A phenylalanine sits on a helical face of the flagellar secretion chaperone FliS from Desulfovibrionales, with leucine and methionine nearby and charged side chains around them. This face is the target for a helical minibinder of 68 residues. Every structure and outcome here reflects how a structure prediction model sees the interface, and none is a laboratory measurement.

Target sequence: MYSNAARAYFSTKVNTTSQEELVVMLFEAAIKFLEQAKIKIEEKDYQEKGNAISKTLDIIAELDSSLNTERGGEVAQNLHALYQFCQSRLLMANLKMDVQIIDEVIGMLKEVGSAFAEVIQSQKLK

Starting binder: SDDDVDNEAAVKLLEPIIEMLQEIIKTGTPAEAKAAKRILKYILRLAYKLTSDPELKKKFRDEYNAVD

This is the structural model for those sequences.
């Protein structure tokens, strides 16, 4: 079951999209909300900054849940640690209003999301 | 300071991720190894930036330079 933020963003797409494509879309959505959070910090719109970070945290929780440690073993366990890092840093960014920490998390999500997308693409071309 | 404590806590979270990625590079498929190298280089740069410990900075820099 997906979080409310993820469901609102992807409700139509979930009905027509493979599970792997949904995971890629979740990474893209999280990055989009974090870019919005940076803009809202600069605008001093702290309510909307908090909303954007909260949506990102919901998406990261969904990503963490979708990589069920029962199925993934040690690899999934280390991806859990990566998501925990992102969540911890985002809570700190929210407290400190620190755009640099948001950039850390954006960079991490871009690299992990791109890596996941490349693996999916490689599997389809086999 | 508080920032240093927070940053070193973040580095401790990154260390097991670094180890996992290094293992995937050794044992994974070519596609998995390629993906792991990209993520590892990012994480090593971040860990280098966050840590204030000169020995850890040297370790992360050396590991970064060793990723082809």
């Amino acid at each position: 079951m997906y979080s409310n933020a993820a469901r609102a963003y992807f409700s139509t797409k979930v009905n027509t999209t493979s599970q792997e494509e949904l995971v890629v879309m979740l990474f893209e959505a999280a990055i989009k909300f974090l870019e919005q959070a940076k803009i809202k910090i600069e605008e001093k719109d702290y309510q909307e900054k908090g909303n954007a970070i909260s949506k990102t945290l919901d998406i990261i929780a969904e990503l963490d849940s979708s990589l069920n440690t029962e199925r993934g073993g040690e690899v999934a366990q280390n991806l859990h640690a990566l998501y925990q890092f992102c969540q911890s840093r985002l809570l700190m960014a929210n407290l400190k209003m620190d755009v640099q920490i948001i950039d850390e998390v954006i960079g991490m999500l871009k690299e992990v999301g791109s890596a996941f997308a490349e693996v999916i693409q490689s599997q389809k071309l086999k | 300071s508080d920032d240093d404590v927070d940053n070193e806590a973040a580095v401790k979270l990154l260390e097991p991720i670094i180890e996992m990625l290094q293992e995937i590079i050794k044992t994974g498929t070519p596609a998995e190894a390629k993906a792991a190298k990209r993520i590892l280089k990012y994480i090593l740069r971040l860990a280098y930036k966050l840590t204030s410990d000169p020995e850890l900075k040297k370790k992360f820099r050396d590991e970064y330079n060793a990723v082809d």

Binder helix 1 runs along target N78, A81, L82 and that phenylalanine, F85, and reaches R89, M92 and K96. Helix 2 lies against the target stretch from E104 to E118. Each mutant is made from, and compared with, the best design so far, called the incumbent. Substituted residues always belong to the binder.

The first mutant is L13Y/I43W. L13, on helix 1, rests against target F85, and I43, on helix 2, against target M108. The modelled interaction gets much weaker, and the binder can no longer be placed reliably. Two larger aromatic side chains may crowd the interface, but neither can be blamed separately.

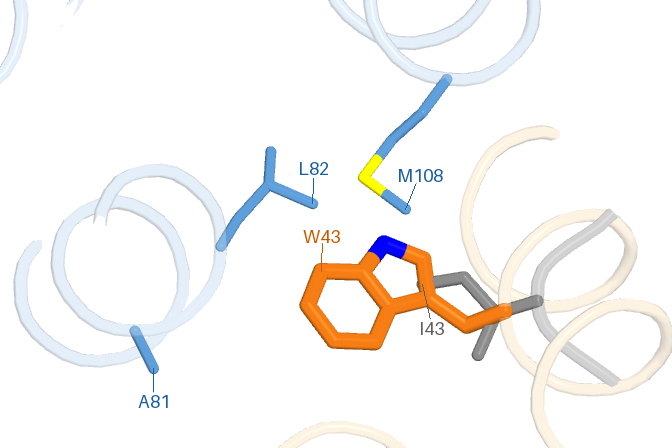
I43W near target A81, L82 and M108, with the old side chain gray, the new one orange and target residues blue. Each close-up shows one of several predicted models, with close polar atoms joined by dashes; only those that persist from model to model count as bonds in the text.

Y42F removes a hydroxyl from helix 2, where the tyrosine hydrogen-bonds to the backbone of target E104 and covers G107, M108 and E111. This mutant underperforms in silico. Its placement is uncertain, so the loss of that hydrogen bond is only a plausible cause.

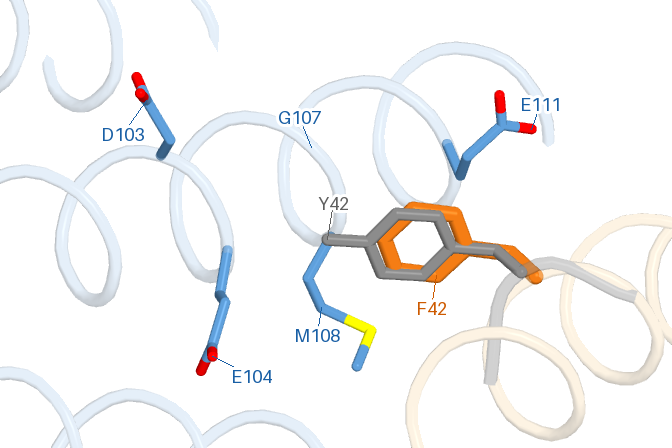
Y42F beside target E104, G107, M108 and E111.

Y42F/R61K pairs the same substitution with one on helix 3, where R61 has no lasting contact with the target. The calculation disfavors this pair, again without a dependable binding geometry. Exchanging one positive residue for another away from the interface evidently does not make up for Y42F.

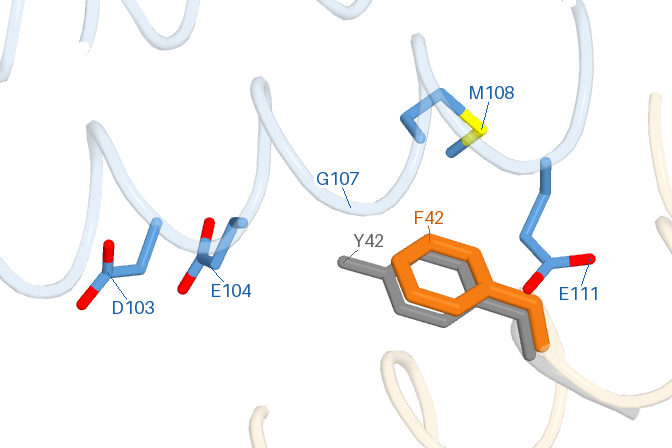
Y42F in the double mutant, with target E104, G107, M108 and E111.

D6K/I43H alters both interface helices. D6 touches target M92 and forms a salt bridge with K96, while I43 meets target M108. The pair is predicted to impair binding severely, and no trustworthy arrangement emerges. Lysine facing lysine could be repulsive, and polar histidine could suit methionine poorly; either or both may matter.

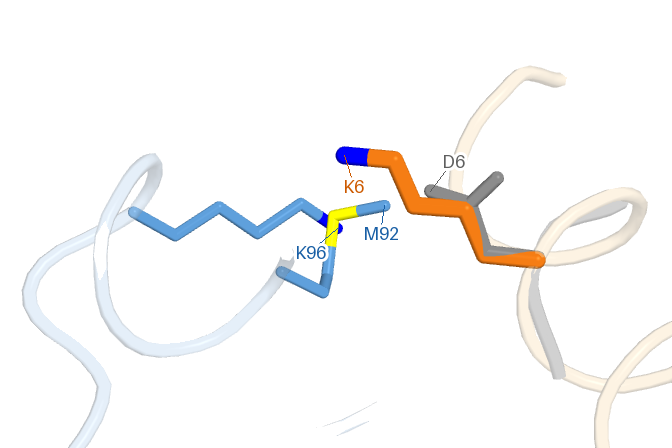
D6K, laid onto the earlier design's pose, with target M92 and K96.

L14A/M20V shortens two side chains on helix 1, which contact target F85 and N78 respectively. The mutant is inferior by the score, and the starting design remains the incumbent. Lost packing is a reasonable guess, though the model is too unsure of the complex to show it.

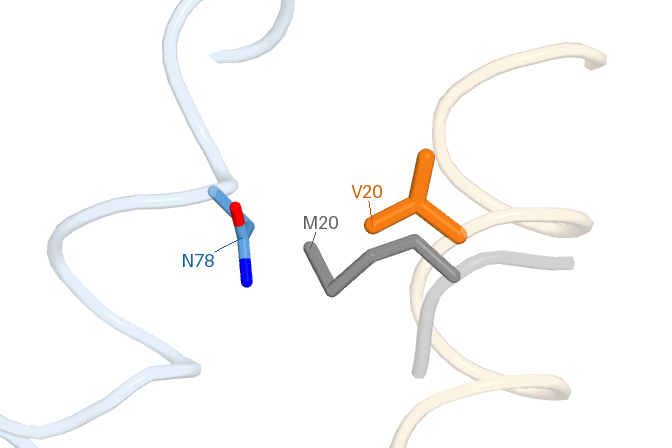
M20V next to target N78.

V11A/L13E also changes helix 1, where V11 makes no persistent target contact and L13 leans on target F85. The modelled interaction gets much stronger, and this mutant becomes the incumbent. A11 stays off the target and E13 still touches F85, so the contacts do not explain the gain. Position 13 may suit a side chain with a polar tip, but the two substitutions are not tested apart.

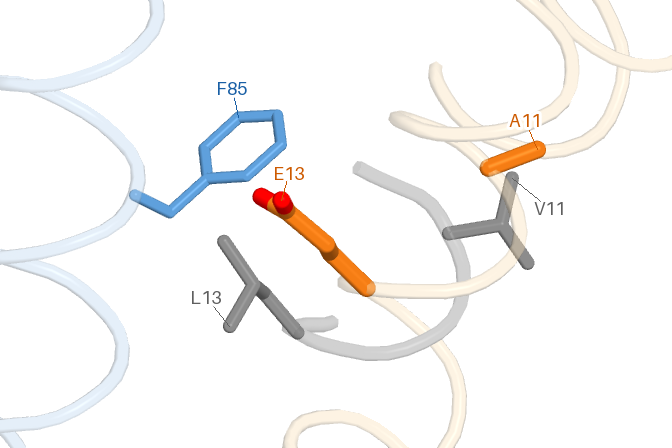
L13E and V11A, shown with target F85.

Y42F is now made in this new background, where the tyrosine still bonds to the backbone of target E104. It underperforms by a wide margin in silico. The phenyl ring keeps its contacts with target G107, M108 and E111, while the hydrogen bond disappears. Since the two side chains differ only by the hydroxyl, that group probably anchors the ring.

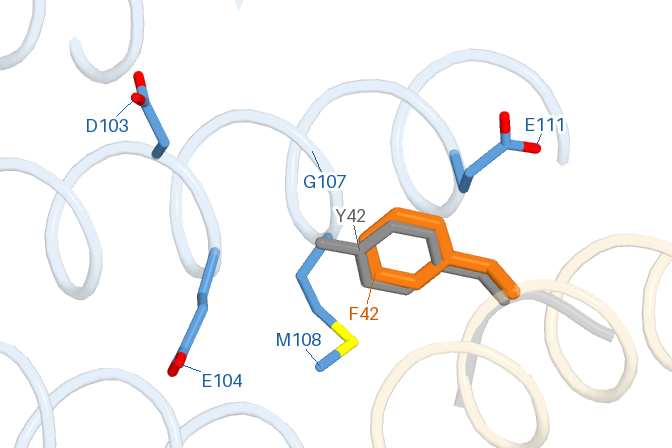
Y42F against target E104, G107, M108 and E111.

L14M replaces a branched leucine touching target F85 with a longer, more flexible chain. The calculation strongly disfavors it. M14 still reaches F85, and binder I17 now does too, but on helix 2, I43 loses target M108 and L46 loses F85. Leucine's shape seems to support the packing of its neighbors in a way that hydrophobicity alone cannot.

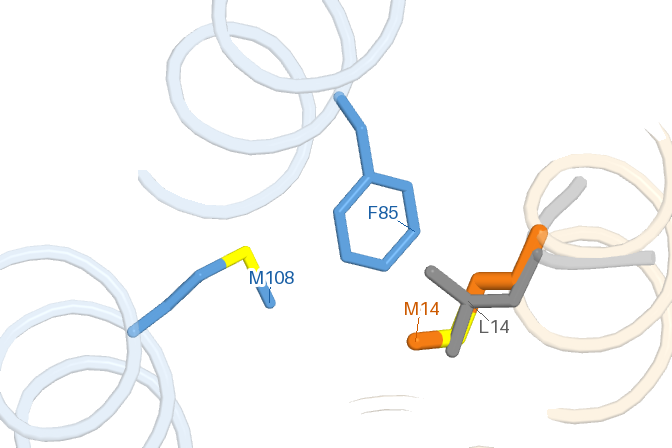
L14M with target F85 and M108.

D6M takes the charge from the aspartate that contacts target M92 and pairs with K96. The modelled interaction gets weaker. Methionine lies against both target residues but cannot form the salt bridge, which suggests that charge pairing is worth more here than added nonpolar surface.

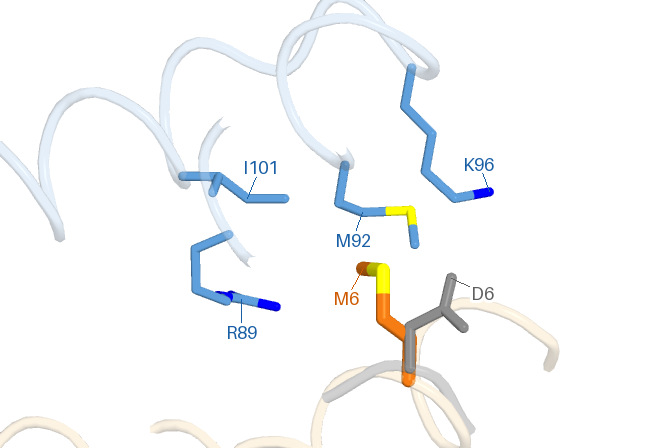
D6M among target R89, M92, K96 and I101.

E23H changes a glutamate late in helix 1 that has no stable partner on the target. It is predicted to improve binding and is carried forward. H23 touches target E74 and hydrogen-bonds to it, and binder I39 picks up target E111. A hydrogen-bond donor probably suits this acidic neighbor better than another negative charge does.

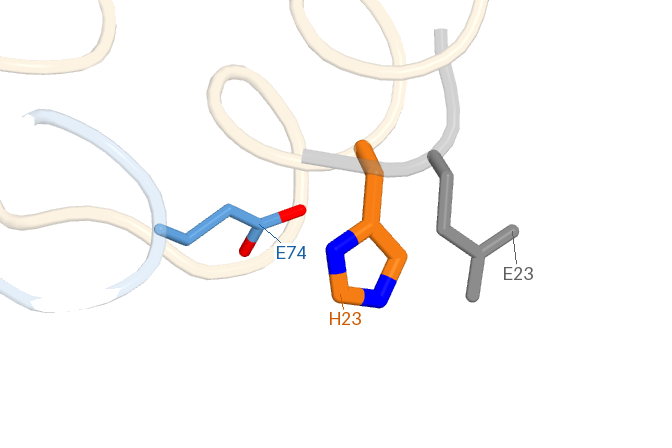
E23H facing target E74.

L21N puts an amide on helix 1 in place of a leucine that rests on target N78. The mutant outperforms the incumbent in silico and replaces it. N21 hydrogen-bonds to N78, while binder I39 trades target E111 and V112 for L82. The likely lesson is that a polar target residue can be better served by a polar partner than by a hydrophobic one of similar size.

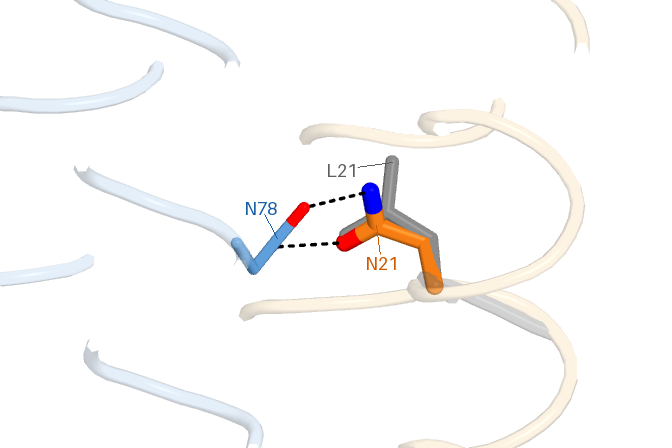
L21N beside target N78.

H23R/Y42I changes the histidine bonded to target E74 and the tyrosine, which now bonds to the backbone of target E104 and M108. The result is inferior by the score. R23 makes a salt bridge with E74, and binder K34 makes one with target E118. I42 keeps target G107 and E111 but loses the backbone bonds and the M108 contact. Given Y42F, position 42 is the likelier cause, although the effect of arginine is not isolated.

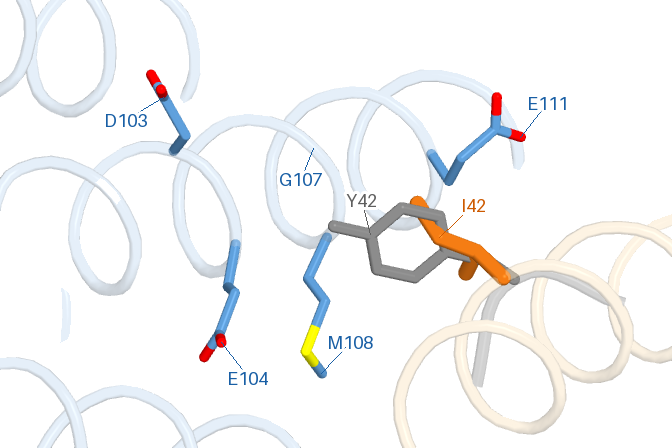
Y42I with target E104, G107, M108 and E111.

D3N neutralizes an aspartate at the start of helix 1 that forms a salt bridge with target K96. Predicted binding is essentially unchanged, and the incumbent stays. N3 hydrogen-bonds to K96, and binder N7 gains a hydrogen bond to target R89, which may offset the lost charge pair.

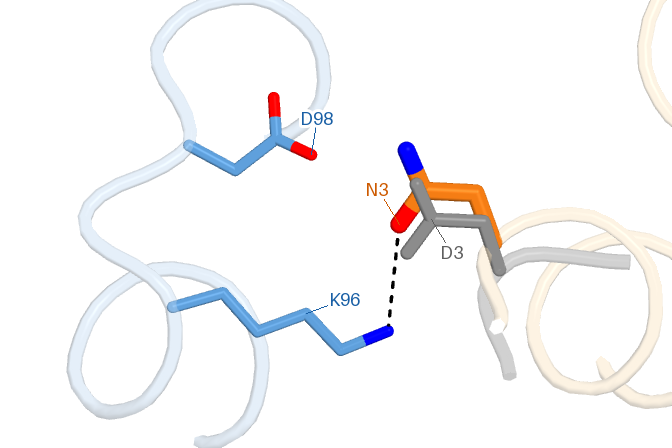
D3N near target K96 and D98.

I17F/A35L enlarges I17, which sits on target A81 and L82, and A35 of helix 2, which faces target A115. The modelled interaction gets far weaker. F17 adds target N78, while L35 only grazes target V75, L79, V112 and A115. Some contacts appear along helix 2, but binder D6, A10 and M20 lose target M92, F85 and Q77 respectively. Extra bulk at either position may shift how the helices sit.

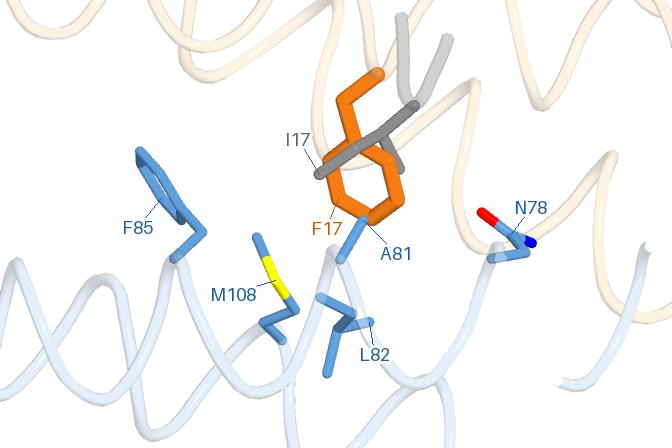
I17F among target N78, A81, L82, F85 and M108.

L14E brings a carboxylate to the position where leucine meets target F85. It is predicted to impair binding greatly. E14 still touches the ring, but among other rearrangements binder A10 loses F85, M20 loses target Q77 and I39 loses target A115. As with methionine, replacing this leucine seems to disturb the surrounding fit, here perhaps with the added cost of burying a charge.

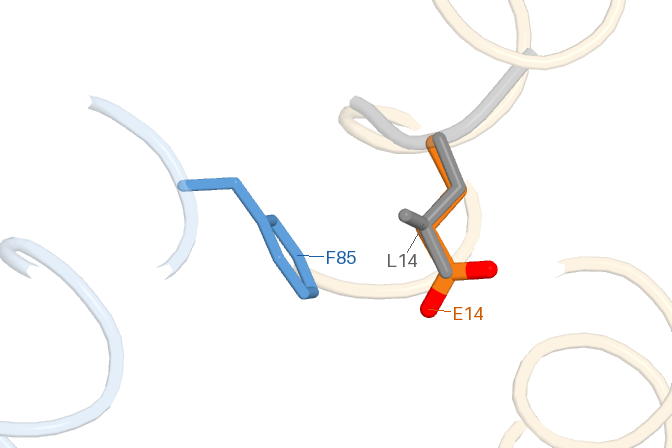
L14E against target F85.

Y42W substitutes a larger ring for the tyrosine bonded to the backbone of target E104 and M108. The calculation disfavors this mutant. Tryptophan spreads over target E104, G107, M108 and E111 without those hydrogen bonds, so more aromatic surface apparently cannot replace a well-placed hydroxyl.

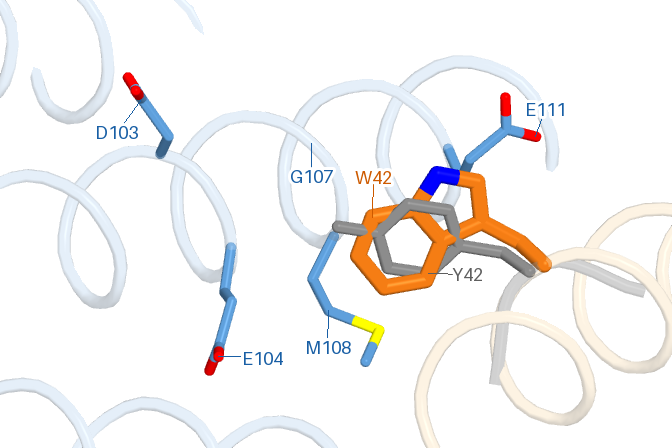
Y42W over target E104, G107, M108 and E111.

D3M gives a nonpolar side chain to the position near the binder's N terminus that pairs with target K96. The mutant is about level with the incumbent in silico and is not kept. M3 lies along K96, and binder N7 again bonds to target R89. The charge at position 3 looks dispensable, possibly because binder D6 also pairs with that lysine.

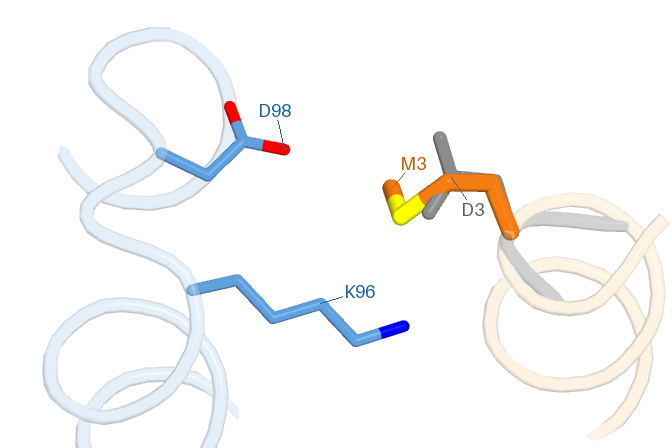
D3M near target K96 and D98.

E13N swaps the glutamate touching target F85 for a shorter, neutral amide. The modelled interaction holds steady, and E13 is retained. N13 also touches F85, which suggests that this position does not require a negative charge.

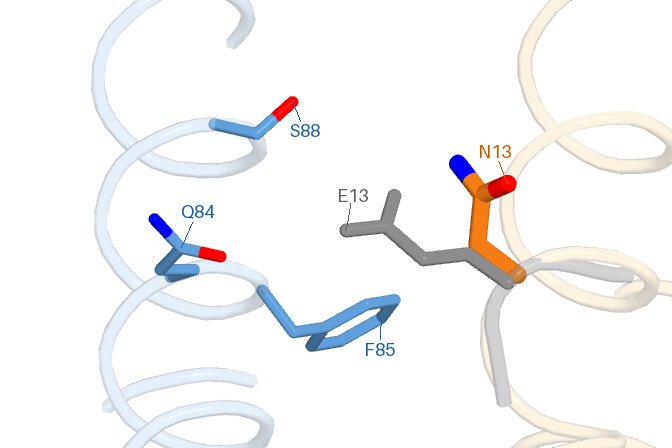
E13N with target Q84, F85 and S88.

The best design of the series is V11A/L13E/L21N/E23H. It is far superior to the start by the score, and its interface is predicted with confidence.

Final binder: SDDDVDNEAAAKELEPIIEMNQHIIKTGTPAEAKAAKRILKYILRLAYKLTSDPELKKKFRDEYNAVD

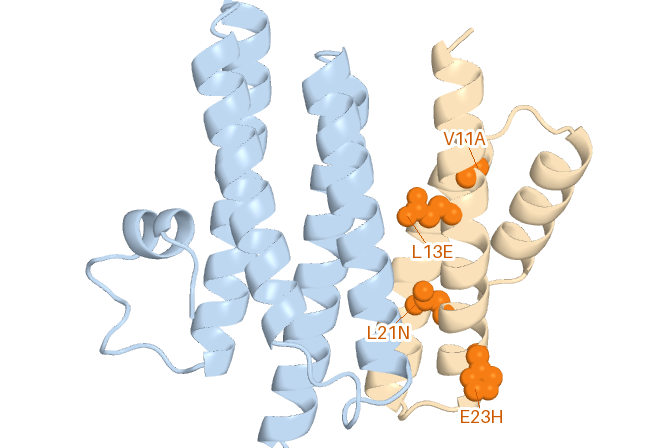
The whole final complex, with the target pale blue, the binder pale orange and the side chains that differ from the start as orange spheres.

On this face of FliS, the predictions favor a closely fitted hydrophobic center. Binder L14 and L46 meet target F85, I17 and I39 meet L82, I43 meets M108, and the small A35 faces A115. Leucine is preferred at position 14, where methionine and glutamate each cost a great deal. Position 42 calls for tyrosine, whose ring covers the target helix while its hydroxyl reaches the backbone.

Around that center, the predictions favor matched polar partners: aspartate at 6 for target K96, asparagine at 21 for target N78 and histidine at 23 for target E74. Position 13 accepts glutamate or asparagine, and position 3 tolerates acidic, amide and nonpolar side chains. The calculations argue against removing the hydroxyl at 42 or the negative charge at 6. They also caution against larger residues at 17, 35 and 43, though that evidence comes only from paired substitutions.